The target was the putative cytosolic iron-sulfur protein assembly protein CIAO1-like protein of Smittium culicis, possibly a single domain of it: MCKLTEIQVLTGHEGQVWKVRWNPAGDRLLSCSGDKSIRLWAPLNPSILKQIHSPPSRKDSGWTCLFNLDNAHKRAVRHVCFEPTSGQVFASASFDGTCAIWDQNYSKGS

The starting binder was a nanobody (VHH) of 113 residues: QVQLQESGGGLVQAGGSLRLSCAASGNTFIKNAMGWYRQAPGKEREFVAAIDPDGKTYYADSVKGRFTISRDNAKNTVYLQMNSLKPEDTAVYYCASLAYDYWGQGTQVTVSS

Here is the predicted structure of the unmutated complex.
Amino acid sequence: MCKLTEIQVLTGHEGQVWKVRWNPAGDRLLSCSGDKSIRLWAPLNPSILKQIHSPPSRKDSGWTCLFNLDNAHKRAVRHVCFEPTSGQVFASASFDGTCAIWDQNYSKGS
Amino acid sequence: QVQLQESGGGLVQAGGSLRLSCAASGNTFIKNAMGWYRQAPGKEREFVAAIDPDGKTYYADSVKGRFTISRDNAKNTVYLQMNSLKPEDTAVYYCASLAYDYWGQGTQVTVSS
């Protein structure tokens, strides 16, 4: 079957959203925007923390902003991408003439 | 490294109130989604409430209207105000940092009838 259904609209950016990218595991989404921010999104559901497998409801997928890195750049953020293996690190590129490298959780498990 | 410490649990009679606190230390707390979960004896851990970086709040149906999650970013602290407590709210309550999958050690809440 080839029918497409919109399951959720992710709101919060205050400017054009220029790019979205899945992490390598496919369970998180990164977005960048003309509002100079970078946001990370994932489903908010109890099974993430319980490690109990159950199928999510389409209405209850609950994609939520996990972090908002506002003012990540001085100008619009035009691109983001994850490091392709682990997805622990991501890069961003901006009209401010810089690229930045971000570590989501460098201290986890130090 | 994030450390989460819950406090404010205890014994309360049905209809009473408690306020749980979750203090984060040792890292950057701000701009992350935070949540509360609970686990009663013999039951699976269940979602209670969450607050995202924009201050949007989310609640389990069983606690809507009775519980309020809030955060104070200056103090790196998340709160859960629990009103109109019922015996079925008895559980260990855990604070979590959802972006990093960090958990607190839990605080016991016991609601007597």
């Amino acid at each position: 079957m080839c029918k497409l259904t919109e399951i959720q609209v992710l709101t919060g950016h205050e400017g054009q959203v220029w790019k979205v990218r899945w992490n390598p595991a496919g369970d998180r989404l990164l977005s960048c925007s003309g509002d100079k921010s970078i946001r990370l999104w994932a489903p908010l559901n109890p099974s993430i923390l319980k490690q109990i497998h159950s199928p999510p409801s389409r209405k209850d997928s609950g994609w939520t902003c996990l972090f908002n890195l506002d003012n990540a750049h001085k100008r619009a953020v035009r691109h983001v991408c994850f490091e392709p293996t682990s997805g622990q690190v991501f890069a961003s590129a901006s009209f401010d003439g810089t690229c930045a490298i971000w570590d989501q959780n460098y201290s986890k498990g130090s | 490294q994030v450390q989460l410490q819950e406090s404010g649990g205890g014994l309360v009679q049905a209809g009473g109130s408690l306020r749980l606190s979750c203090a984060a230390s040792g890292n950057t707390f701000i701009k992350n989604a935070m949540g509360w979960y609970r686990q009663a004896p013999g039951k699976e851990r269940e979602f209670v409430a969450a607050i995202d970086p924009d201050g949007k709040t989310y609640y389990a149906d069983s606690v809507k209207g009775r519980f309020t999650i809030s955060r104070d970013n200056a103090k790196n602290t998340v709160y859960l105000q629990m009103n109109s407590l019922k015996p079925e709210d008895t559980a260990v309550y855990y604070c979590a940092s959802l972006a990093y999958d960090y958990w607190g050690q839990g605080t016991q809440v016991t609601v007597s009838s």

The site centred on the target strand running from T64 to L69. Binder K31 and A33 in CDR1 paired with its backbone, CDR2 lay against target R39, L44 and the strand itself, and CDR3 reached target Q104 and N105. Residues are numbered sequentially along each chain, without an antibody scheme, and all mutations were in the binder. Every structure and binding effect described here was computed; none was measured at the bench. Each step was made on the running best, initially the starting design, and compared with it.

## Step 1: D52Y/D54E/Y58P

In CDR2, D52 grazed target T64 and C65, D54 formed a salt bridge with target R39, and Y58 rested on target L44 and T64. Predicted affinity fell sharply when all three were replaced. No reliable pose emerged, so the cause was uncertain, although proline could have both removed the aromatic contact and strained the backbone.

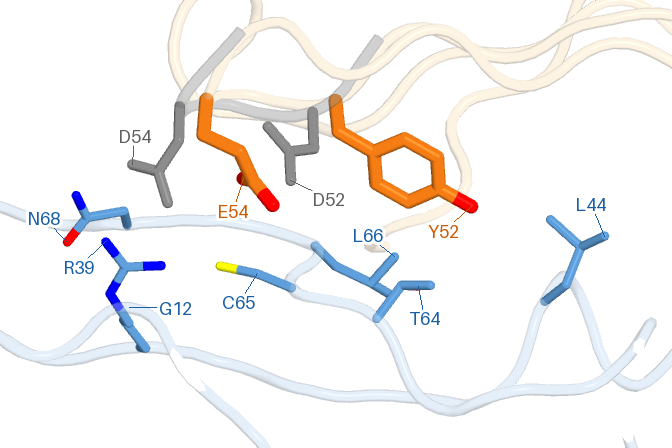
D52Y and D54E near target R39, T64 and C65, with old side chains gray, new ones orange and target residues blue. Throughout, dashed lines are the polar contacts of just the one model drawn; the text counts only contacts that most of the models share.

## Step 2: A50M/A96L/Y102W

Binder A50 in CDR2 touched target L44; in CDR3, A96 had no stable partner and Y102 brushed target N105, S107 and K108. The combination was predicted to be neutral and was not kept. M50 additionally reached target T64, but L96 found no partner, W102 only skimmed target S107, and binder A99 lost its backbone hydrogen bond to target R28. Small gains and losses may have cancelled.

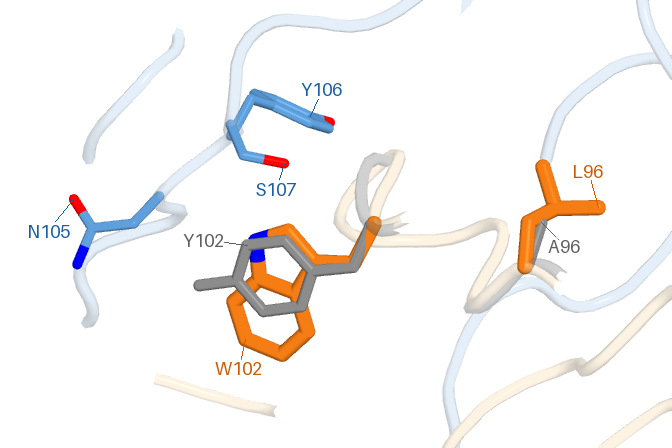
Y102W and A96L with target N105, Y106 and S107, the old binder overlaid on the new pose.

## Step 3: A96V/Y100F

Both mutations lay in CDR3, where A96 made no lasting contact and Y100 leaned on target Q104 and N105. They were predicted to be harmless but brought no gain, and were dropped. V96 stayed unengaged and F100 only grazed target Q104 and S107, while binder K31 gained packing on target F67. The original Y100 contacts were perhaps dispensable.

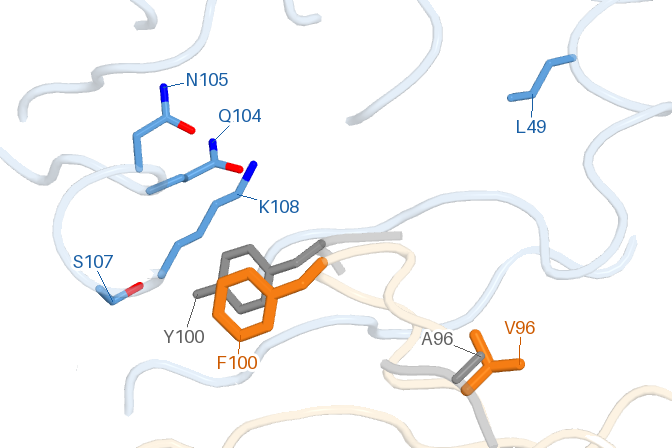
Y100F and A96V with target Q104, N105 and S107.

## Step 4: K31E/P53T

Binder K31 shared a backbone hydrogen bond with target N68 and a salt bridge with D70, while binder P53 sat against target C65, F67 and N68. The variant underperformed in silico and could not be placed with confidence. Glutamate might have been repelled by target D70, but the loss of the proline could also have contributed.

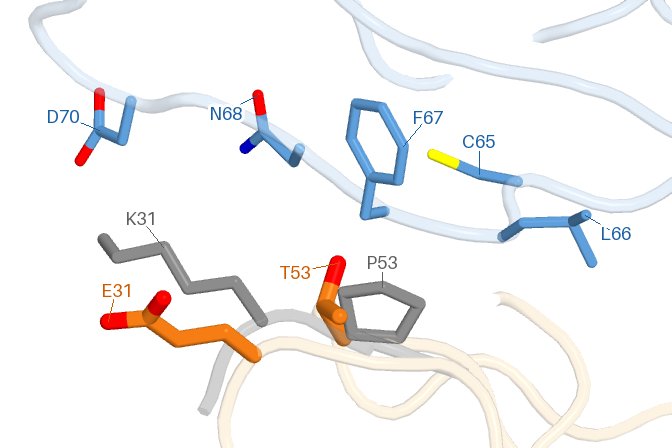
K31E and P53T beside target C65, F67, N68 and D70.

## Step 5: K31Q/P53M

Here glutamine replaced the lysine paired with target D70, and methionine the proline lying on the target strand. This was predicted to be strongly deleterious, again without a trustworthy pose. Both pairs of substitutions removed a positive charge and a compact, rigid ring, suggesting that at least one of these mattered.

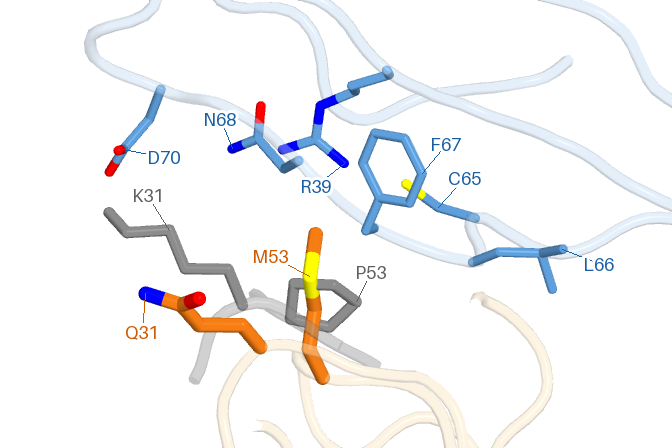
P53M and K31Q near target C65, F67, N68 and D70.

## Step 6: D54N

This lone mutation exchanged the CDR2 aspartate bridging to target R39 for its amide. Predicted affinity decreased greatly, and no dependable pose was obtained. Because asparagine is nearly the same size but uncharged, the likeliest explanation was loss of the ionic attraction to that arginine.

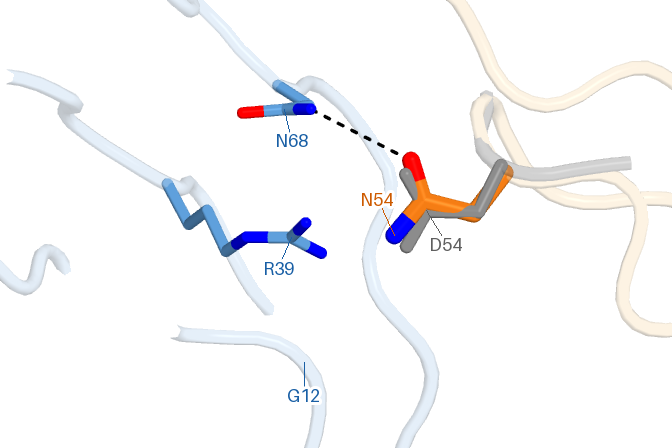
D54N with target G12, R39 and N68.

## Step 7: Y58F/A99D

Binder Y58 covered target L44 and T64, and A99 in CDR3 touched target L66 and bonded through its backbone to target R28. The pair was predicted to be harmful. In a shifted pose, F58 retained only target L44, D99 merely brushed target Y106, and binder A50 came away from L44. A carboxylate probably suited the nonpolar surroundings of target L66 poorly, though the missing hydroxyl at 58 may have shared the blame.

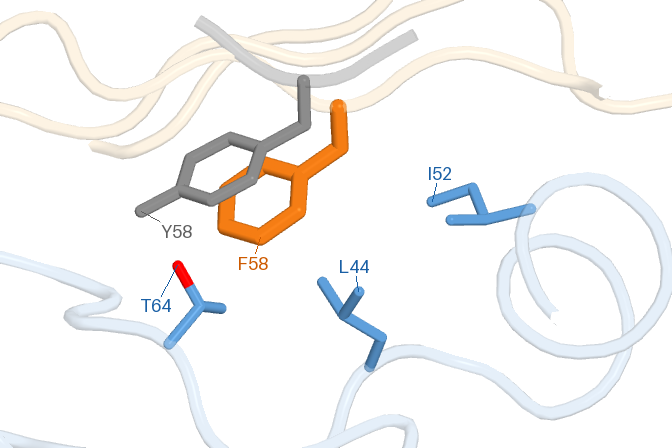
Y58F beside target L44, I52 and T64.

## Step 8: K31R/D52N

Binder K31 engaged target N68 and D70, whereas D52 scarcely reached target T64 and C65. The double mutant outperformed the start in silico and became the running best. R31 preserved the backbone bond and salt bridge while adding packing on target N68 and L69, and N52 hydrogen-bonded to target T64. The larger cation and the amide, which can donate a hydrogen bond, were both plausible contributors.

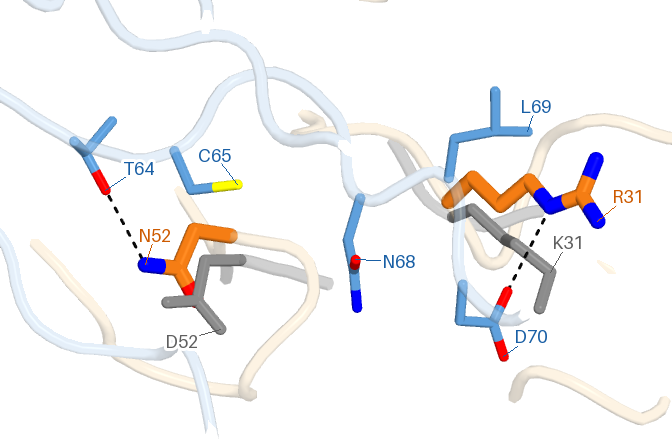
K31R and D52N along target T64, N68, L69 and D70.

## Step 9: F29R/A99Y

F29 in CDR1 had no consistent partner; binder A99 now touched target L66 and F67 and still bonded to R28. Predicted affinity increased, and both mutations were carried forward. The pose moved, and binder R31 no longer packed on target N68. However, R29 lay on target L69 and bonded to the backbone of N71, while Y99 spread over target R28, L40, L66 and F67 and bonded to Q104. The ring apparently covered a largely hydrophobic patch that alanine had left exposed.

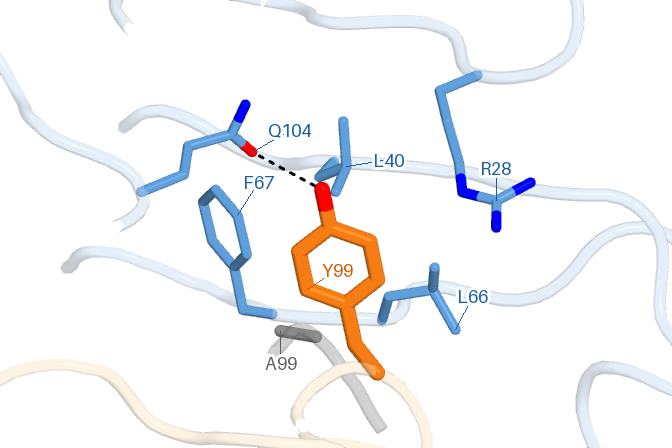
A99Y among target R28, L40, L66, F67 and Q104.

## Step 10: N52S/S97D/Y99F

Each replaced residue made a hydrogen bond: N52 to target T64, S97 through its backbone to target K50, and Y99, from its hydrophobic patch, to target Q104. The set was predicted to be very harmful. The binder shifted and all these bonds disappeared, although F99 still packed on target L40, L66 and F67. Ring packing alone seemed unable to compensate for the lost polar contacts.

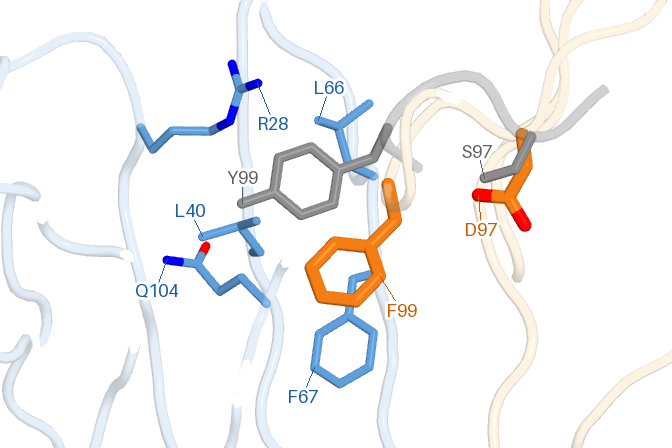
Y99F and S97D with target R28, L40, L66, F67 and Q104.

## Step 11: R29Q/Y58L

Binder R29 contacted target L69 and N71, and Y58, resting on target L44 and T64, had by now also formed a hydrogen bond to T64. In silico, this variant underperformed. The pose changed, Q29 lost steady contact, and L58 held only target L44. Arginine's reach and tyrosine's hydroxyl may both have been missed.

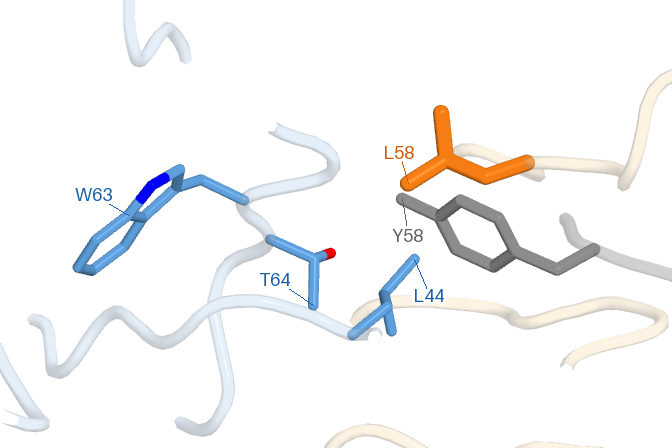
Y58L near target L44, W63 and T64.

## Step 12: I30Y/N32Y/Y99N

In CDR1, I30 lay on target F67 and L69 and N32 skimmed target L66 and F67; binder Y99 occupied the patch beside target Q104. The changes were predicted to be deleterious. In an altered pose, the new tyrosines had the same partners as their predecessors. N99 kept the bond to target Q104 but packed only on L66, so lost hydrophobic coverage probably outweighed scattered gains elsewhere.

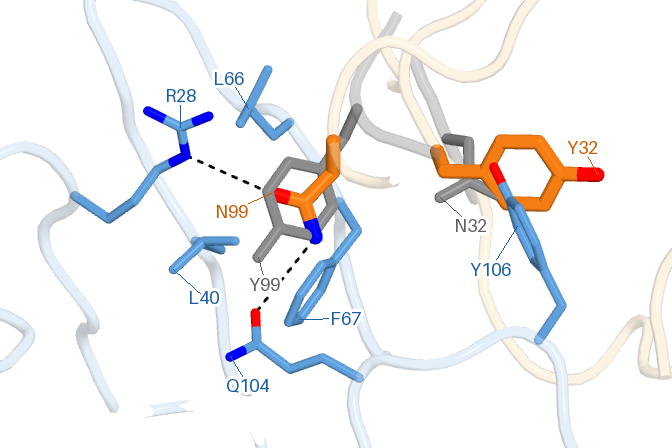
Y99N and N32Y with target L40, L66, F67 and Q104.

## Step 13: I30L/N52L

Binder I30 rested on target F67 and L69, and N52 hydrogen-bonded to target T64. Predicted affinity dropped steeply. L30 kept the same partners in a displaced pose, but L52 could only pack on target T64. Binder D54 also lost its salt bridge to target R39, and Y58 its L44 packing and T64 bond, suggesting that CDR2 had been unseated.

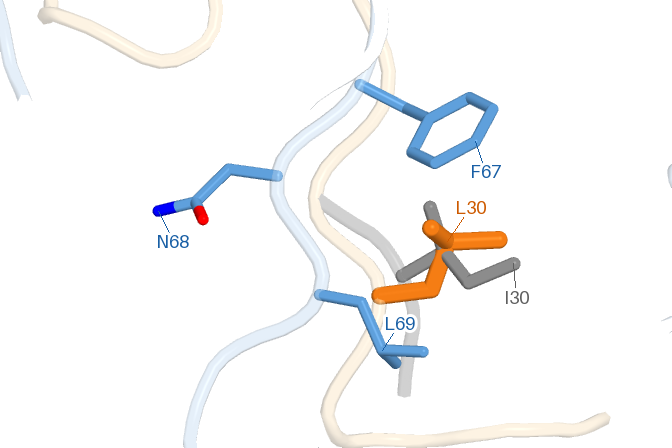
I30L against target F67, N68 and L69.

## Step 14: I30L

The isoleucine on target F67 and L69 was next exchanged for leucine alone. This too was predicted to be highly deleterious. The pose shifted, yet L30 touched the same target residues, so the contacts did not explain the loss. The preceding result therefore could not be assigned simply to N52L.

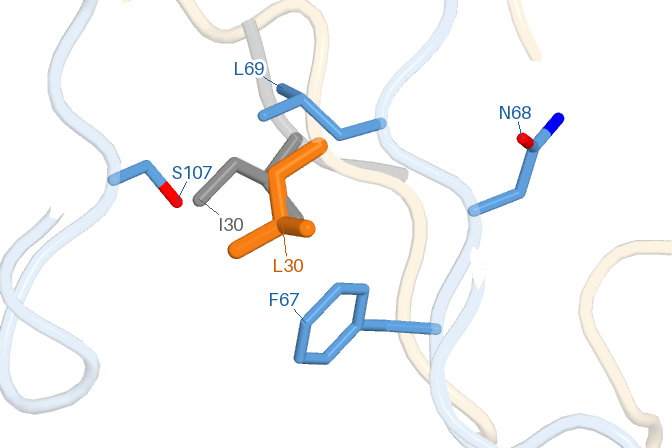
I30L with target F67, N68, L69 and S107.

## Step 15: N32L

N32 in CDR1 only grazed target L66 and F67. Its replacement was predicted to be beneficial and gave a new running best. L32 touched those residues just as lightly, while framework F47 gained a backbone hydrogen bond to target Q51. A nonpolar side chain may have suited these neighbours better, but the local contacts offered little explanation.

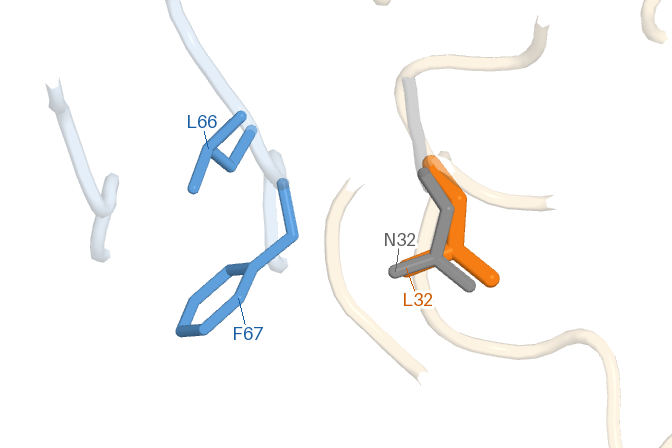
N32L beside target L66 and F67.

## Step 16: I30L/K56I/Y100S

At this point binder I30 touched only target F67, K56 in CDR2 formed a salt bridge with target D60, and Y100 brushed target Q104. The trio was predicted to be helpful and was retained. L30 reached both target F67 and L69, I56 and S100 had no stable partners, and binder Y99 gained a bond to the backbone of target Q104. Given step 14, the effect of leucine 30 either depended on its background or was outweighed by the accompanying mutations.

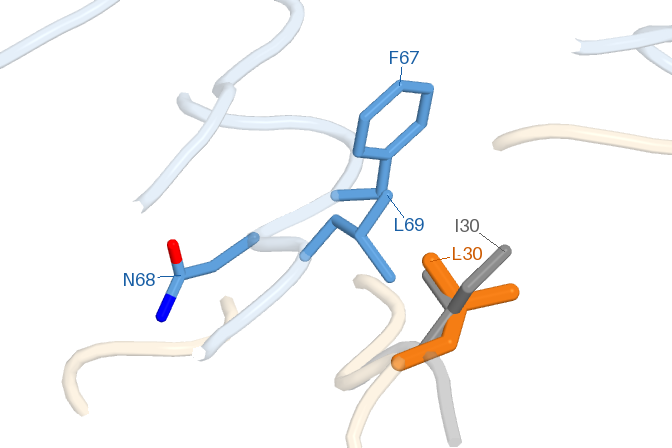
I30L next to target F67, N68 and L69.

## Step 17: L30D/A33G/P53A

All three binder positions lined the target strand: L30 on F67 and L69, A33 on L66, and P53 on C65, F67 and N68. The variant underperformed badly in silico. D30 lost target F67, G33 kept only its backbone bond to L66, and A53 lost N68 while gaining a backbone bond to C65. Binder R29 also lost a backbone bond to target D70. New contacts with target Y106 apparently could not offset the thinner packing along the strand.

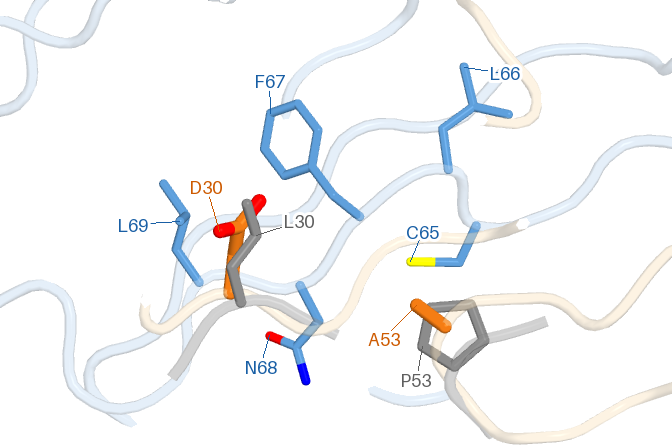
P53A and L30D along target C65, F67, N68 and L69.

## Step 18: N27V/D54W

N27 in CDR1 just reached target L69, and binder D54 was paired with target R39. A large decrease in predicted affinity followed. V27 made no regular contact, W54 traded the salt bridge for packing on target R39, W41 and C65, and binder Y99 lost its bond to the target Q104 backbone. Together with step 6, this suggested that bulk could not substitute for charge at 54.

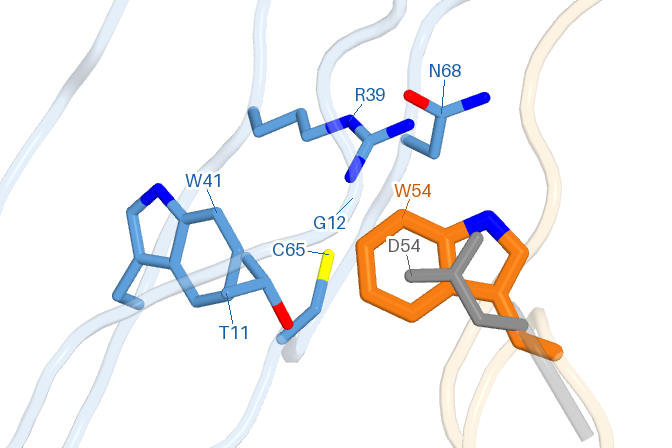
D54W among target R39, W41 and C65.

## Step 19: R29E/A33V

Binder R29 bonded to the backbones of target D70 and N71, while A33 paired with and packed on target L66. The two mutations were predicted to be severely harmful. The pose shifted, and V33 kept its contacts, but E29 only skirted target N68, L69 and D70. Repulsion from D70 was a plausible cause, although crowding by valine could not be excluded.

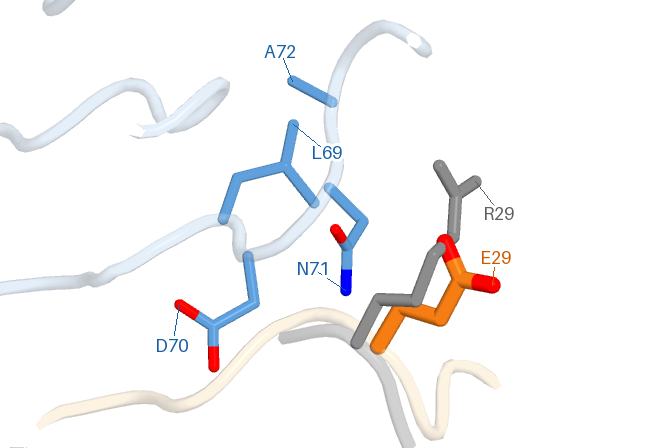
R29E near target L69, D70 and N71.

## The best design

The best design came from step 16, carried F29R/I30L/K31R/N32L/D52N/K56I/A99Y/Y100S, and far outperformed the start in silico, with a confidently modelled interface: QVQLQESGGGLVQAGGSLRLSCAASGNTRLRLAMGWYRQAPGKEREFVAAINPDGITYYADSVKGRFTISRDNAKNTVYLQMNSLKPEDTAVYYCASLYSDYWGQGTQVTVSS

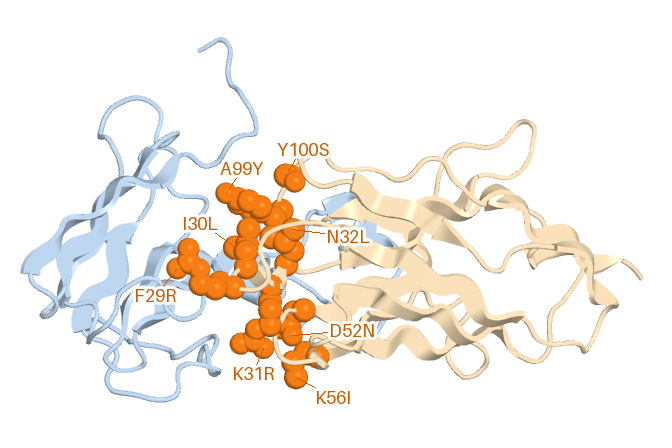
The final complex, with the target pale blue, the binder pale orange and side chains differing from the start as orange spheres.

The predictions favored a binder that followed the target strand, with backbone bonds from positions 29, 31 and 33 to target D70, N68 and L66. They favored arginine at binder 29 and 31 near target D70, and aspartate at 54 opposite target R39. Nonpolar residues suited binder 30, 32, 33 and 53 along target C65 to L69, although the choice between isoleucine and leucine at 30 was unresolved. Binder N52 and Y58 supplied hydrogen bonds to target T64, and Y99 combined a ring over target L40, L66 and F67 with bonds to Q104. Framework F47 and D61 completed the interface around target I48 to H53, while binder 56 and 100 needed no steady contact.

The predictions disfavored removing the charge at binder 54, placing acids at 29 to 31, and replacing N52, P53, Y58 or Y99. Only the first of these was tested alone; the others rested on combined mutations and remained less certain.